A phenylalanine on a strand of the target, Protein yippee-like from Streptophytina, offered an aromatic surface beside a polar loop rich in cysteine and glutamine. The binder directed at this site was a nanobody (VHH) of 116 residues. All structures and outcomes below were computed, and none was tested by experiment.

Target sequence (possibly a single domain of the protein): MGRLYLIQLDGRIYSCRNCRSHLAQCDELVSKSFHCRHGKAYLFNTVVNVSVGPLEDRMMTTGKHTVADIFCNSCQQVVGWKYEVAFEKSQKYKEGKFILERAKMVDGDGSDSFPISDGDDE

Starting binder: EVQLQASGGGLVQAGGSLRLSCAASRSISSMTAVGWYRQAPGKQRELVASIFWNGRTLYPDSVKGRFAISRDNAENTVYLQMNSLKPEDTAVYYCNTPRRGSDAFWGQGTQVTVSS

Computed backbone of the complex, before any changes:
Amino acid sequence: MGRLYLIQLDGRIYSCRNCRSHLAQCDELVSKSFHCRHGKAYLFNTVVNVSVGPLEDRMMTTGKHTVADIFCNSCQQVVGWKYEVAFEKSQKYKEGKFILERAKMVDGDGSDSFPISDGDDE
Amino acid sequence: EVQLQASGGGLVQAGGSLRLSCAASRSISSMTAVGWYRQAPGKQRELVASIFWNGRTLYPDSVKGRFAISRDNAENTVYLQMNSLKPEDTAVYYCNTPRRGSDAFWGQGTQVTVSS
């Protein structure tokens, strides 16, 4: 039997757009240069308050990856994915890291907005 | 495209039990997860139980040990067994499944009222 524990983060954070559960600290951000189907995506070393779905293979512009969608624990919104395996050697730095889709996040707890933008990547 | 219908609510005395049903228009075995949520007047909607494709379940502390989620693939239905009910459990209860797009459609839900 699993327990839902929501971790409270401090400082500059990203939260779930739907339910405002904390998802990641800004200092865990690796890159803002990723994309998902519907916009920008950010790569993080660590995220909190999510569950990992089933593994699936995806062919991405940077080659084959094995990934799993991640879901907000509080509202079950799909918020991004976790990289499990990157098959191209140059892409291995992604393994174990998390994508959060920008459209699924708000800066802070939703009371402040500080735009952050960067180039493209996936 | 998938439709989920919550039912089974009603009036029950504190300490009582109630079982909610979430009937799906498509096979629930193809769903990554099904969650039960509740919303009381003036409060935000909260998750009270989730069951995942691999059988894993998840509960907040507020319902720990009192609520149990289960699924029946043959009946295409997810159940929420609610025991030791308290007046604080009074709310409209909804079931839903993870979605990739914008905010999920919640439907009407089913009212649970726990009298003291």
């Amino acid at each position: 039997m699993g327990r839902l524990y929501l971790i409270q983060l401090d400082g500059r954070i990203y939260s779930c757009r739907n339910c405002r559960s904390h998802l990641a600290q800004c200092d865990e951000l690796v890159s803002k240069s990723f994309h998902c189907r519907h916009g920008k995506a950010y790569l993080f070393n660590t995220v909190v308050n999510v569950s990992v779905g089933p593994l699936e293979d995806r062919m991405m512009t940077t080659g084959k990856h094995t990934v799993a969608d991640i879901f907000c624990n509080s509202c079950q919104q799909v918020v991004g994915w976790k990289y499990e395996v990157a098959f191209e050697k140059s892409q291995k730095y992604k393994e174990g890291k998390f994508i959060l889709e920008r459209a699924k996040m708000v800066d802070g707890d939703g009371s402040d907005s500080f735009p952050i933008s960067d180039g493209d990547d996936e | 495209e998938v439709q989920l219908q919550a039912s089974g609510g009603g009036l029950v005395q504190a300490g009582g039990s109630l079982r909610l049903s979430c009937a799906a228009s498509r096979s629930i075995s193809s769903m990554t997860a099904v969650g039960w949520y509740r919303q009381a007047p003036g409060k935000q909607r909260e998750l009270v139980a989730s069951i995942f494709w691999n059988g894993r379940t998840l509960y907040p502390d507020s319902v720990k040990g009192r609520f149990a989620i289960s699924r029946d693939n043959a009946e295409n239905t997810v159940y929420l067994q609610m025991n030791s009910l308290k007046p604080e459990d009074t709310a409209v209860y909804y079931c839903n499944t993870p979605r990739r797009g914008s905010d999920a459609f919640w439907g009407q839900g089913t009212q649970v009222t726990v009298s003291s």

Residues were numbered sequentially along each chain, not by an antibody scheme. In the starting model, binder T32 and P98 lay against target F71, binder Y37 and S50 met the target loop at C75 and Q76, and binder R100 formed salt bridges with target E56 and D69. CDR2 ran alongside the target's N-terminus. Each variant was made from, and compared with, the best design at that point, termed the parent sequence.

Relative to the parent sequence, the CDR3 variant carrying P98→R and R99→Q was predicted to bind far worse. Binder P98 had rested on target F71 and Q76, and the R99 backbone had hydrogen-bonded to target Q77. The variant could not be placed reliably. Loss of the compact, rigid proline may have contributed, but the mutations were not separated, and neither was kept.

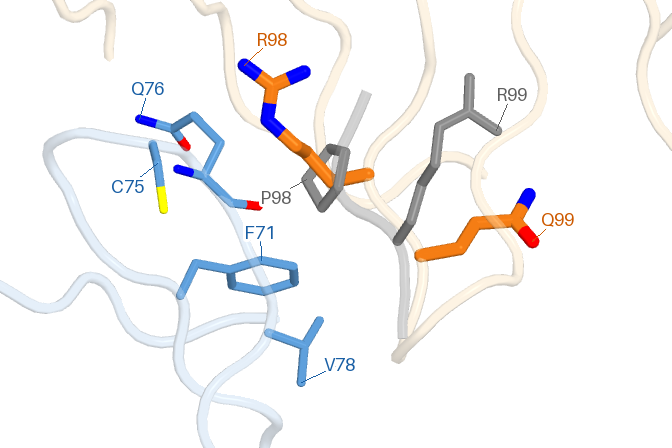
P98→R and R99→Q near target F71, C75, Q76 and V78, with old side chains in gray, new ones in orange and target residues in blue. Here and below, any dashes link polar atoms that lie close in one sampled model; the discussion ignores those that don't recur across predictions.

With F52→H in CDR2 and R99→E in CDR3, predicted binding came out weaker. Binder F52 had contacted target S51, whereas the histidine lay against F71. The glutamate only grazed target V78 and lacked the backbone hydrogen bond to Q77, and binder S50 lost its bond to target Q76. Either mutation could have been responsible, and both were dropped.

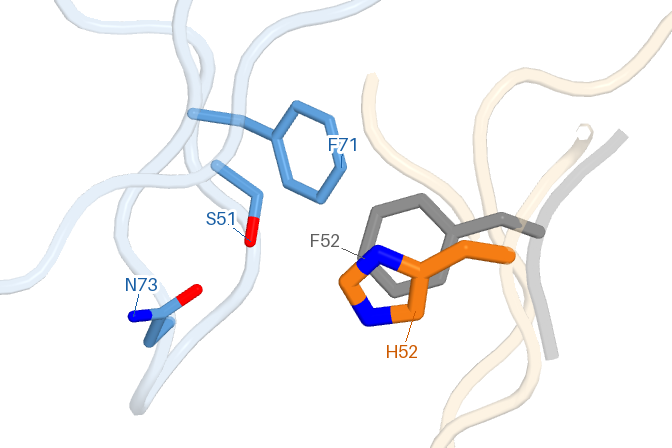
F52→H beside target S51, F71 and N73.

Following N54→D and Y59→W, both in CDR2, modelled binding was enhanced. Binder position 54 made no persistent contact as either residue. The tryptophan retained the tyrosine's main-chain pairing with target G2 and L4, added a hydrogen bond to the G2 backbone, and lay against G2 and R3 instead of M1. The larger ring plausibly covered the N-terminal segment better, although its effect was not isolated. Both mutations entered the parent sequence.

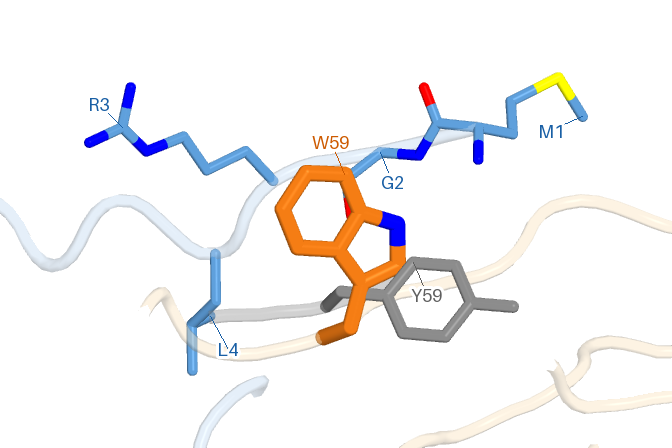
Y59→W alongside target M1, G2, R3 and L4.

As a result of R99→D in CDR3, predicted affinity fell. Binder R99 had only brushed target Q77 and V78, and the aspartate made no lasting contact. Its neighbour R100, however, lost the salt bridge to target E56 and a backbone hydrogen bond to target K104. An acid here may have disturbed the loop's approach to the target's acidic patch. Arginine was retained.

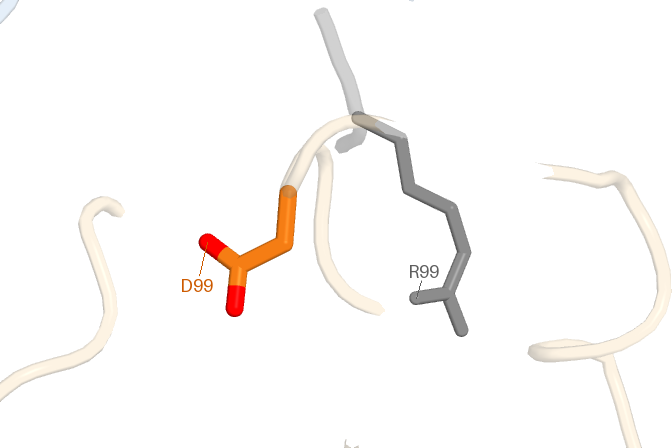
R99→D, with no target residue near enough to be drawn.

The T97→L variant, altered in CDR3, was expected to bind more weakly than the parent sequence. A marginal contact between binder T97 and target Q76 disappeared, and framework K64 was no longer close to the like-charged target R3. These changes did not readily explain the result, and the mutation was discarded.

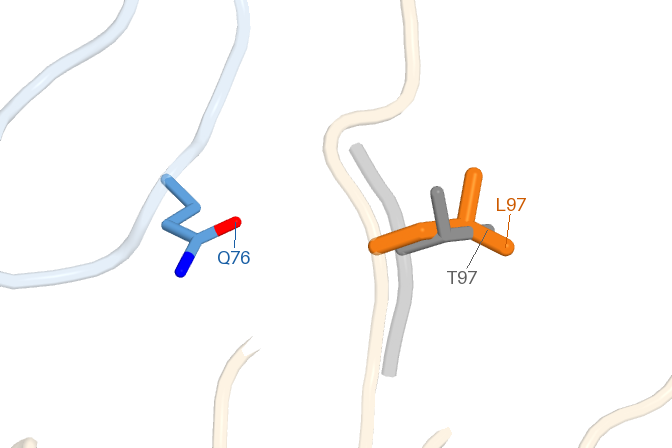
T97→L near target Q76.

For L58→R in CDR2 with N96→T in CDR3, the prediction was that binding deteriorated. Binder L58 had lain against target N73, and the arginine instead hydrogen-bonded to N73 and S51. Position 96 made only glancing contact with target Q76 before and after. The new hydrogen bonds evidently did not suffice, perhaps because a charged group is costly to remove from water. Neither mutation was kept.

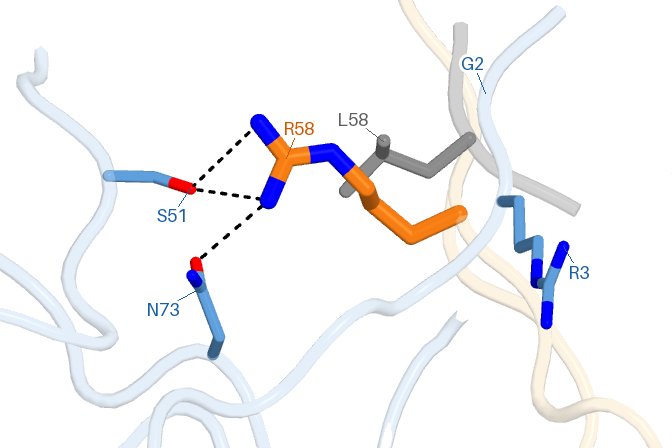
L58→R among target G2, R3, S51 and N73.

Against the parent sequence, the CDR2 pair F52→R and G55→Y was predicted to bind worse. The contact of binder F52 with target S51 gave way to faint contacts with S51, V52 and F71, while position 55 stayed clear of the target. Arginine may have fitted poorly, or the loop may have needed the flexibility of glycine. The parent sequence was unchanged.

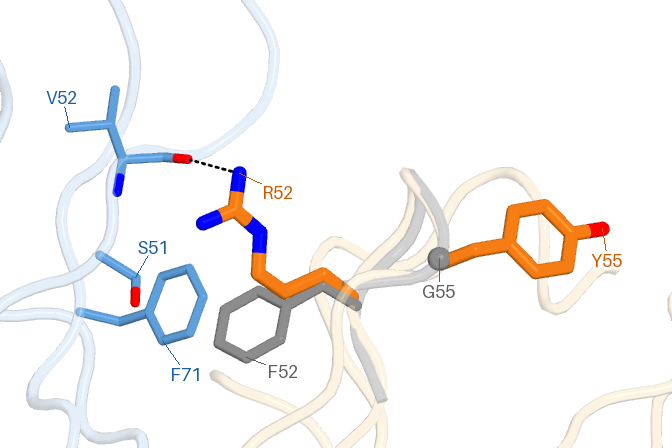
F52→R and G55→Y, with target S51, V52 and F71.

With S50→Y and G55→R in CDR2, computed binding came out far weaker. Binder S50 had hydrogen-bonded to target Q76, whereas G55 had no stable contact. No dependable model of the complex emerged. A tyrosine may have been too bulky for the serine's place, though the lost glycine could also have mattered. Both were rejected.

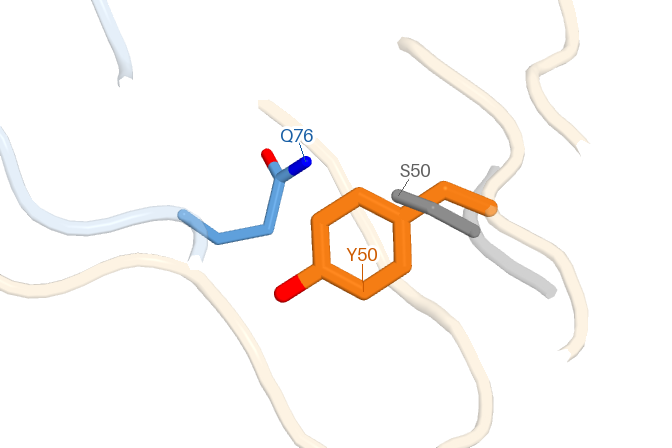
S50→Y next to target Q76.

Following T32→L in CDR1, predicted binding was enhanced. Binder T32 had contacted target F71, and the leucine reached both F71 and P54, suggesting that a longer nonpolar side chain better filled the space between these rings. New hydrogen bonds joined binder Y37 to the target S74 backbone, binder N96 to target Q76, and the binder A104 backbone to target Q77. These came at the expense of binder Y37's contact with target Q76 and binder R100's bond to target K104. The mutation was carried forward.

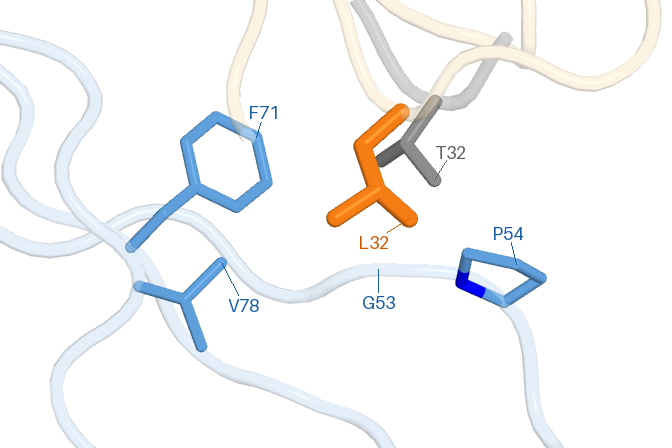
T32→L with target G53, P54, F71 and V78.

When R99→D was introduced into this new parent sequence, predicted affinity fell sharply. Binder position 99 again lay at the fringe, near target V78. The losses appeared elsewhere: binder A33 left target F71, and binder Y37 and S50 lost their hydrogen bonds to target S74 and Q76, respectively. The effect again seemed indirect, and arginine stayed.

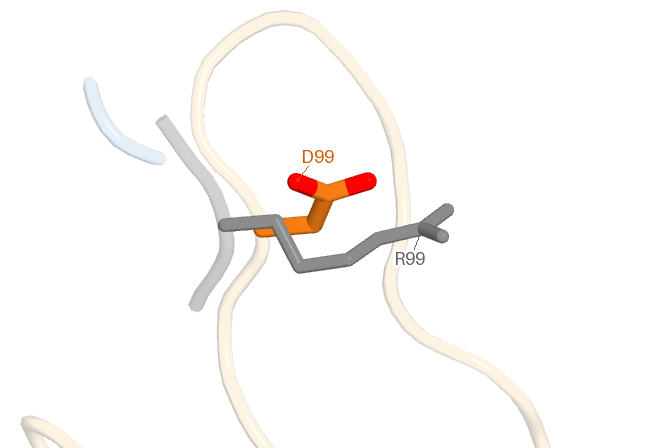
R99→D in the L32 background, with no target residue close enough to be shown.

The F52→L variant, altered in CDR2, was expected to bind more tightly. Binder F52 by then contacted target S51 and F71, and the leucine kept only F71, while binder L58 lost contact with target L4. The contacts alone did not explain the gain, although a smaller, more flexible side chain may have settled more easily against the ring. Leucine was adopted.

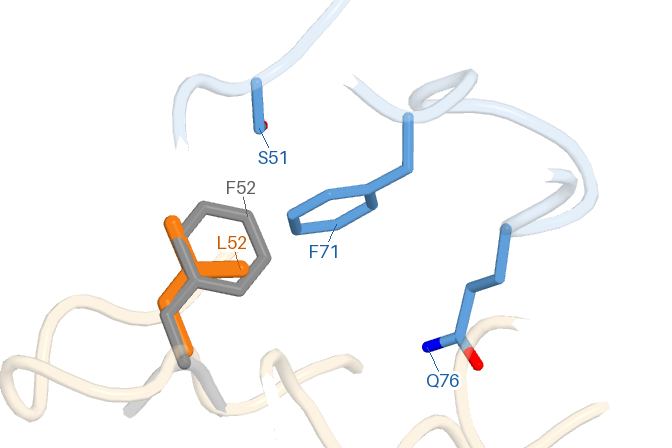
F52→L near target S51, F71 and Q76.

For L52→T at the same position, modelled binding deteriorated. The threonine scarcely reached target F71, against which leucine had rested, and binder S50 lost its hydrogen bond to target Q76. A short, β-branched side chain was probably unable to span the gap, so leucine remained.

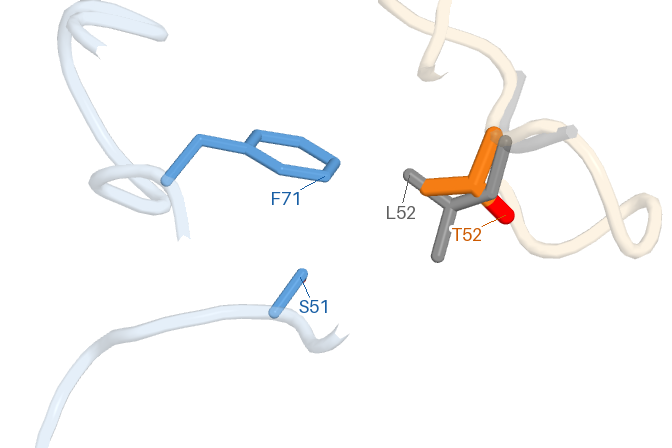
L52→T with target S51 and F71.

Relative to the parent sequence, L52→Q with T57→N, both in CDR2, was predicted to bind better. The glutamine preserved the contact with target F71 and added a hydrogen bond to target S51, consistent with a side chain long enough to lie on the ring and polar at its tip. Binder position 57 kept its main-chain bond to target G2. Credit could not be assigned to either mutation alone, and both were carried forward.

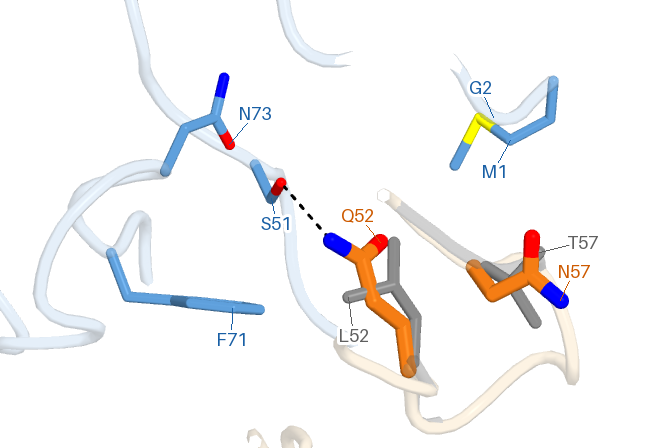
L52→Q and T57→N with target M1, G2, S51, F71 and N73.

With N96→T alone in CDR3, predicted binding came out far weaker. Binder N96 now hydrogen-bonded to target Q76 and the C75 backbone, whereas threonine only grazed Q76. Binder Q52 also lost contact with target F71, although binder Y37 gained contact with Q76. The asparagine amide apparently supplied a reach and bonding geometry that threonine lacked, and it was retained.

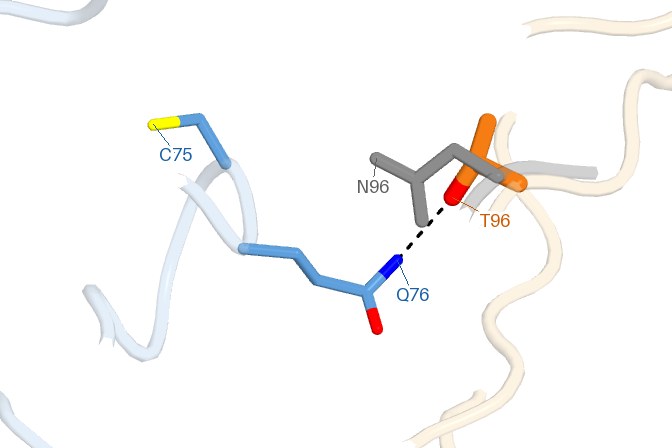
N96→T beside target C75 and Q76.

Following R100→Y in CDR3, modelled binding was reduced. Binder R100 had formed a salt bridge with target E56 and lain against D69, despite the nearby positive charge of target R58. The tyrosine hydrogen-bonded to D69, contacted V78 and made backbone bonds to target Q77 and K104. The salt bridge was gone, however, as were the bonds from binder N96 to target C75 and Q76. These losses appeared to outweigh the new contacts, and arginine was kept.

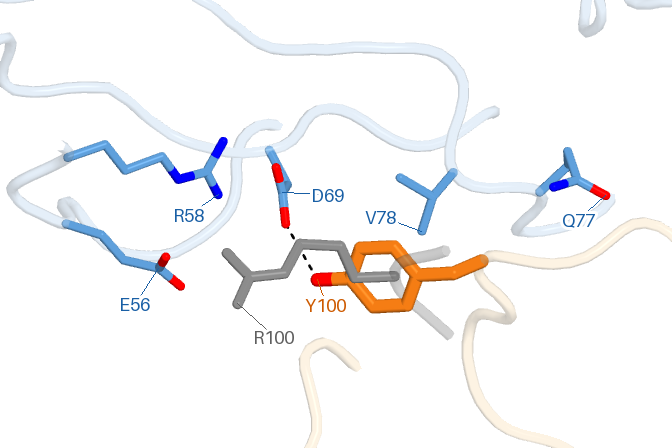
R100→Y among target E56, R58, D69, Q77 and V78.

As a result of the reversions L32→T in CDR1 and W59→Y in CDR2, much predicted affinity was lost. Threonine touched target F71 but not P54, and tyrosine kept the main-chain pairing but no longer lay against target G2 and R3. Binder Y37 shifted from target S74 to C75 and Q76, and binder Q52 lost its bond to target S51. This agreed with the earlier single mutation at position 32 but did not isolate position 59. Both reversions were discarded.

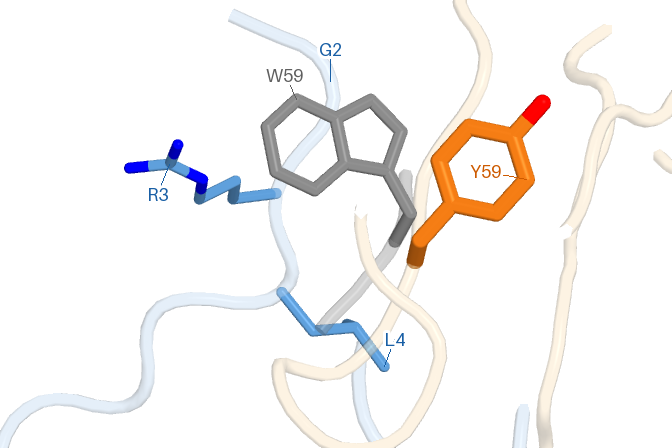
W59→Y alongside target G2, R3 and L4.

The variant combining L58→T in CDR2 with P98→H in CDR3 was expected to bind far more weakly. Binder L58 had rested on target N73, and P98 on target F71 and Q76. The variant had no well-defined placement, as in the earlier pair that replaced P98. This hinted at a need for proline, although it was never changed alone. Neither mutation was kept.

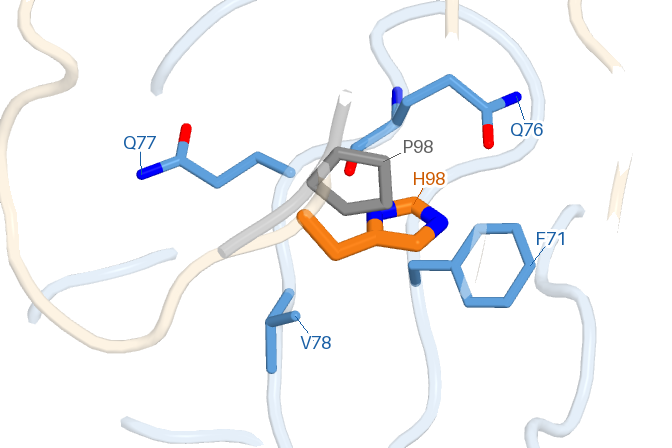
P98→H near target F71, Q76, Q77 and V78.

For A104→Q in CDR3, the prediction was that binding deteriorated. Binder A104 had hydrogen-bonded to target Q77 through its backbone, and the glutamine did so through its side chain. Binder Y37 moved from target S74 to Q76, while binder Q52 lost contact with target F71 and binder N96 lost its bond to target C75. The longer side chain may have nudged the interface out of register, and alanine remained.

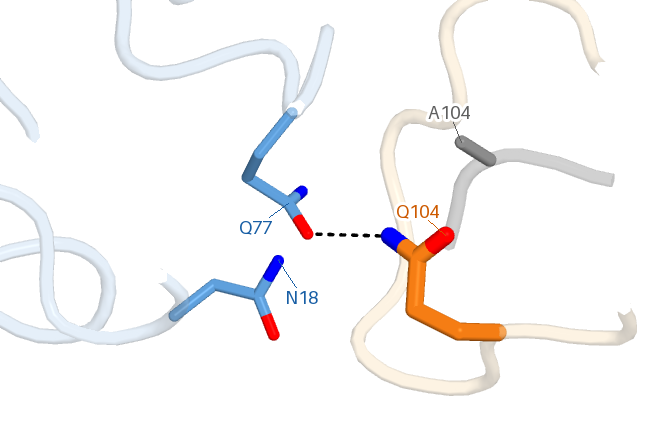
A104→Q with target N18 and Q77, the old binder being laid onto the new pose.

The best design overall carried T32→L, F52→Q, N54→D, T57→N and Y59→W. It was predicted to bind far better than the starting binder, with a confidently modelled interface.

Final binder: EVQLQASGGGLVQAGGSLRLSCAASRSISSMLAVGWYRQAPGKQRELVASIQWDGRNLWPDSVKGRFAISRDNAENTVYLQMNSLKPEDTAVYYCNTPRRGSDAFWGQGTQVTVSS

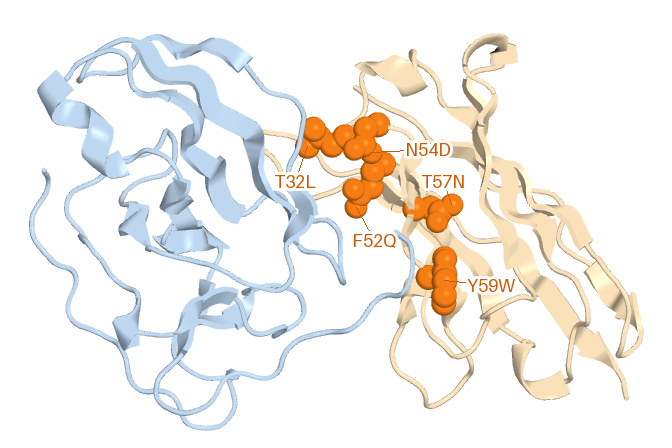
The final complex, with the target in pale blue, the binder in pale orange and side chains that differ from the start as orange spheres.

The predictions favored a binder that surrounded target F71, using leucine at position 32 to reach P54 as well, alongside A33 and P98. Binder position 52 suited a flexible, medium-length side chain, either leucine or, in combination with N57, a glutamine that also bonded to target S51. The target loop from S74 to Q77 called for hydrogen bonds from binder Y37, S50, N96 and the CDR3 backbone. Arginine was preferred at binder position 100, opposite target E56 and D69. The target's N-terminus was held by main-chain pairing with binder positions 57 and 59, with tryptophan at 59 in the best design and a salt bridge from binder D61 to target R3.

The predictions argued against aspartate at binder position 99, threonine at 52 or 96, leucine at 97, tyrosine at 100 and glutamine at 104. Replacements of binder S50, G55, L58 and P98 also fared poorly, but were examined only in pairs. New hydrogen bonds were not favored when they came at the cost of the existing contacts around target F71, C75 and Q76.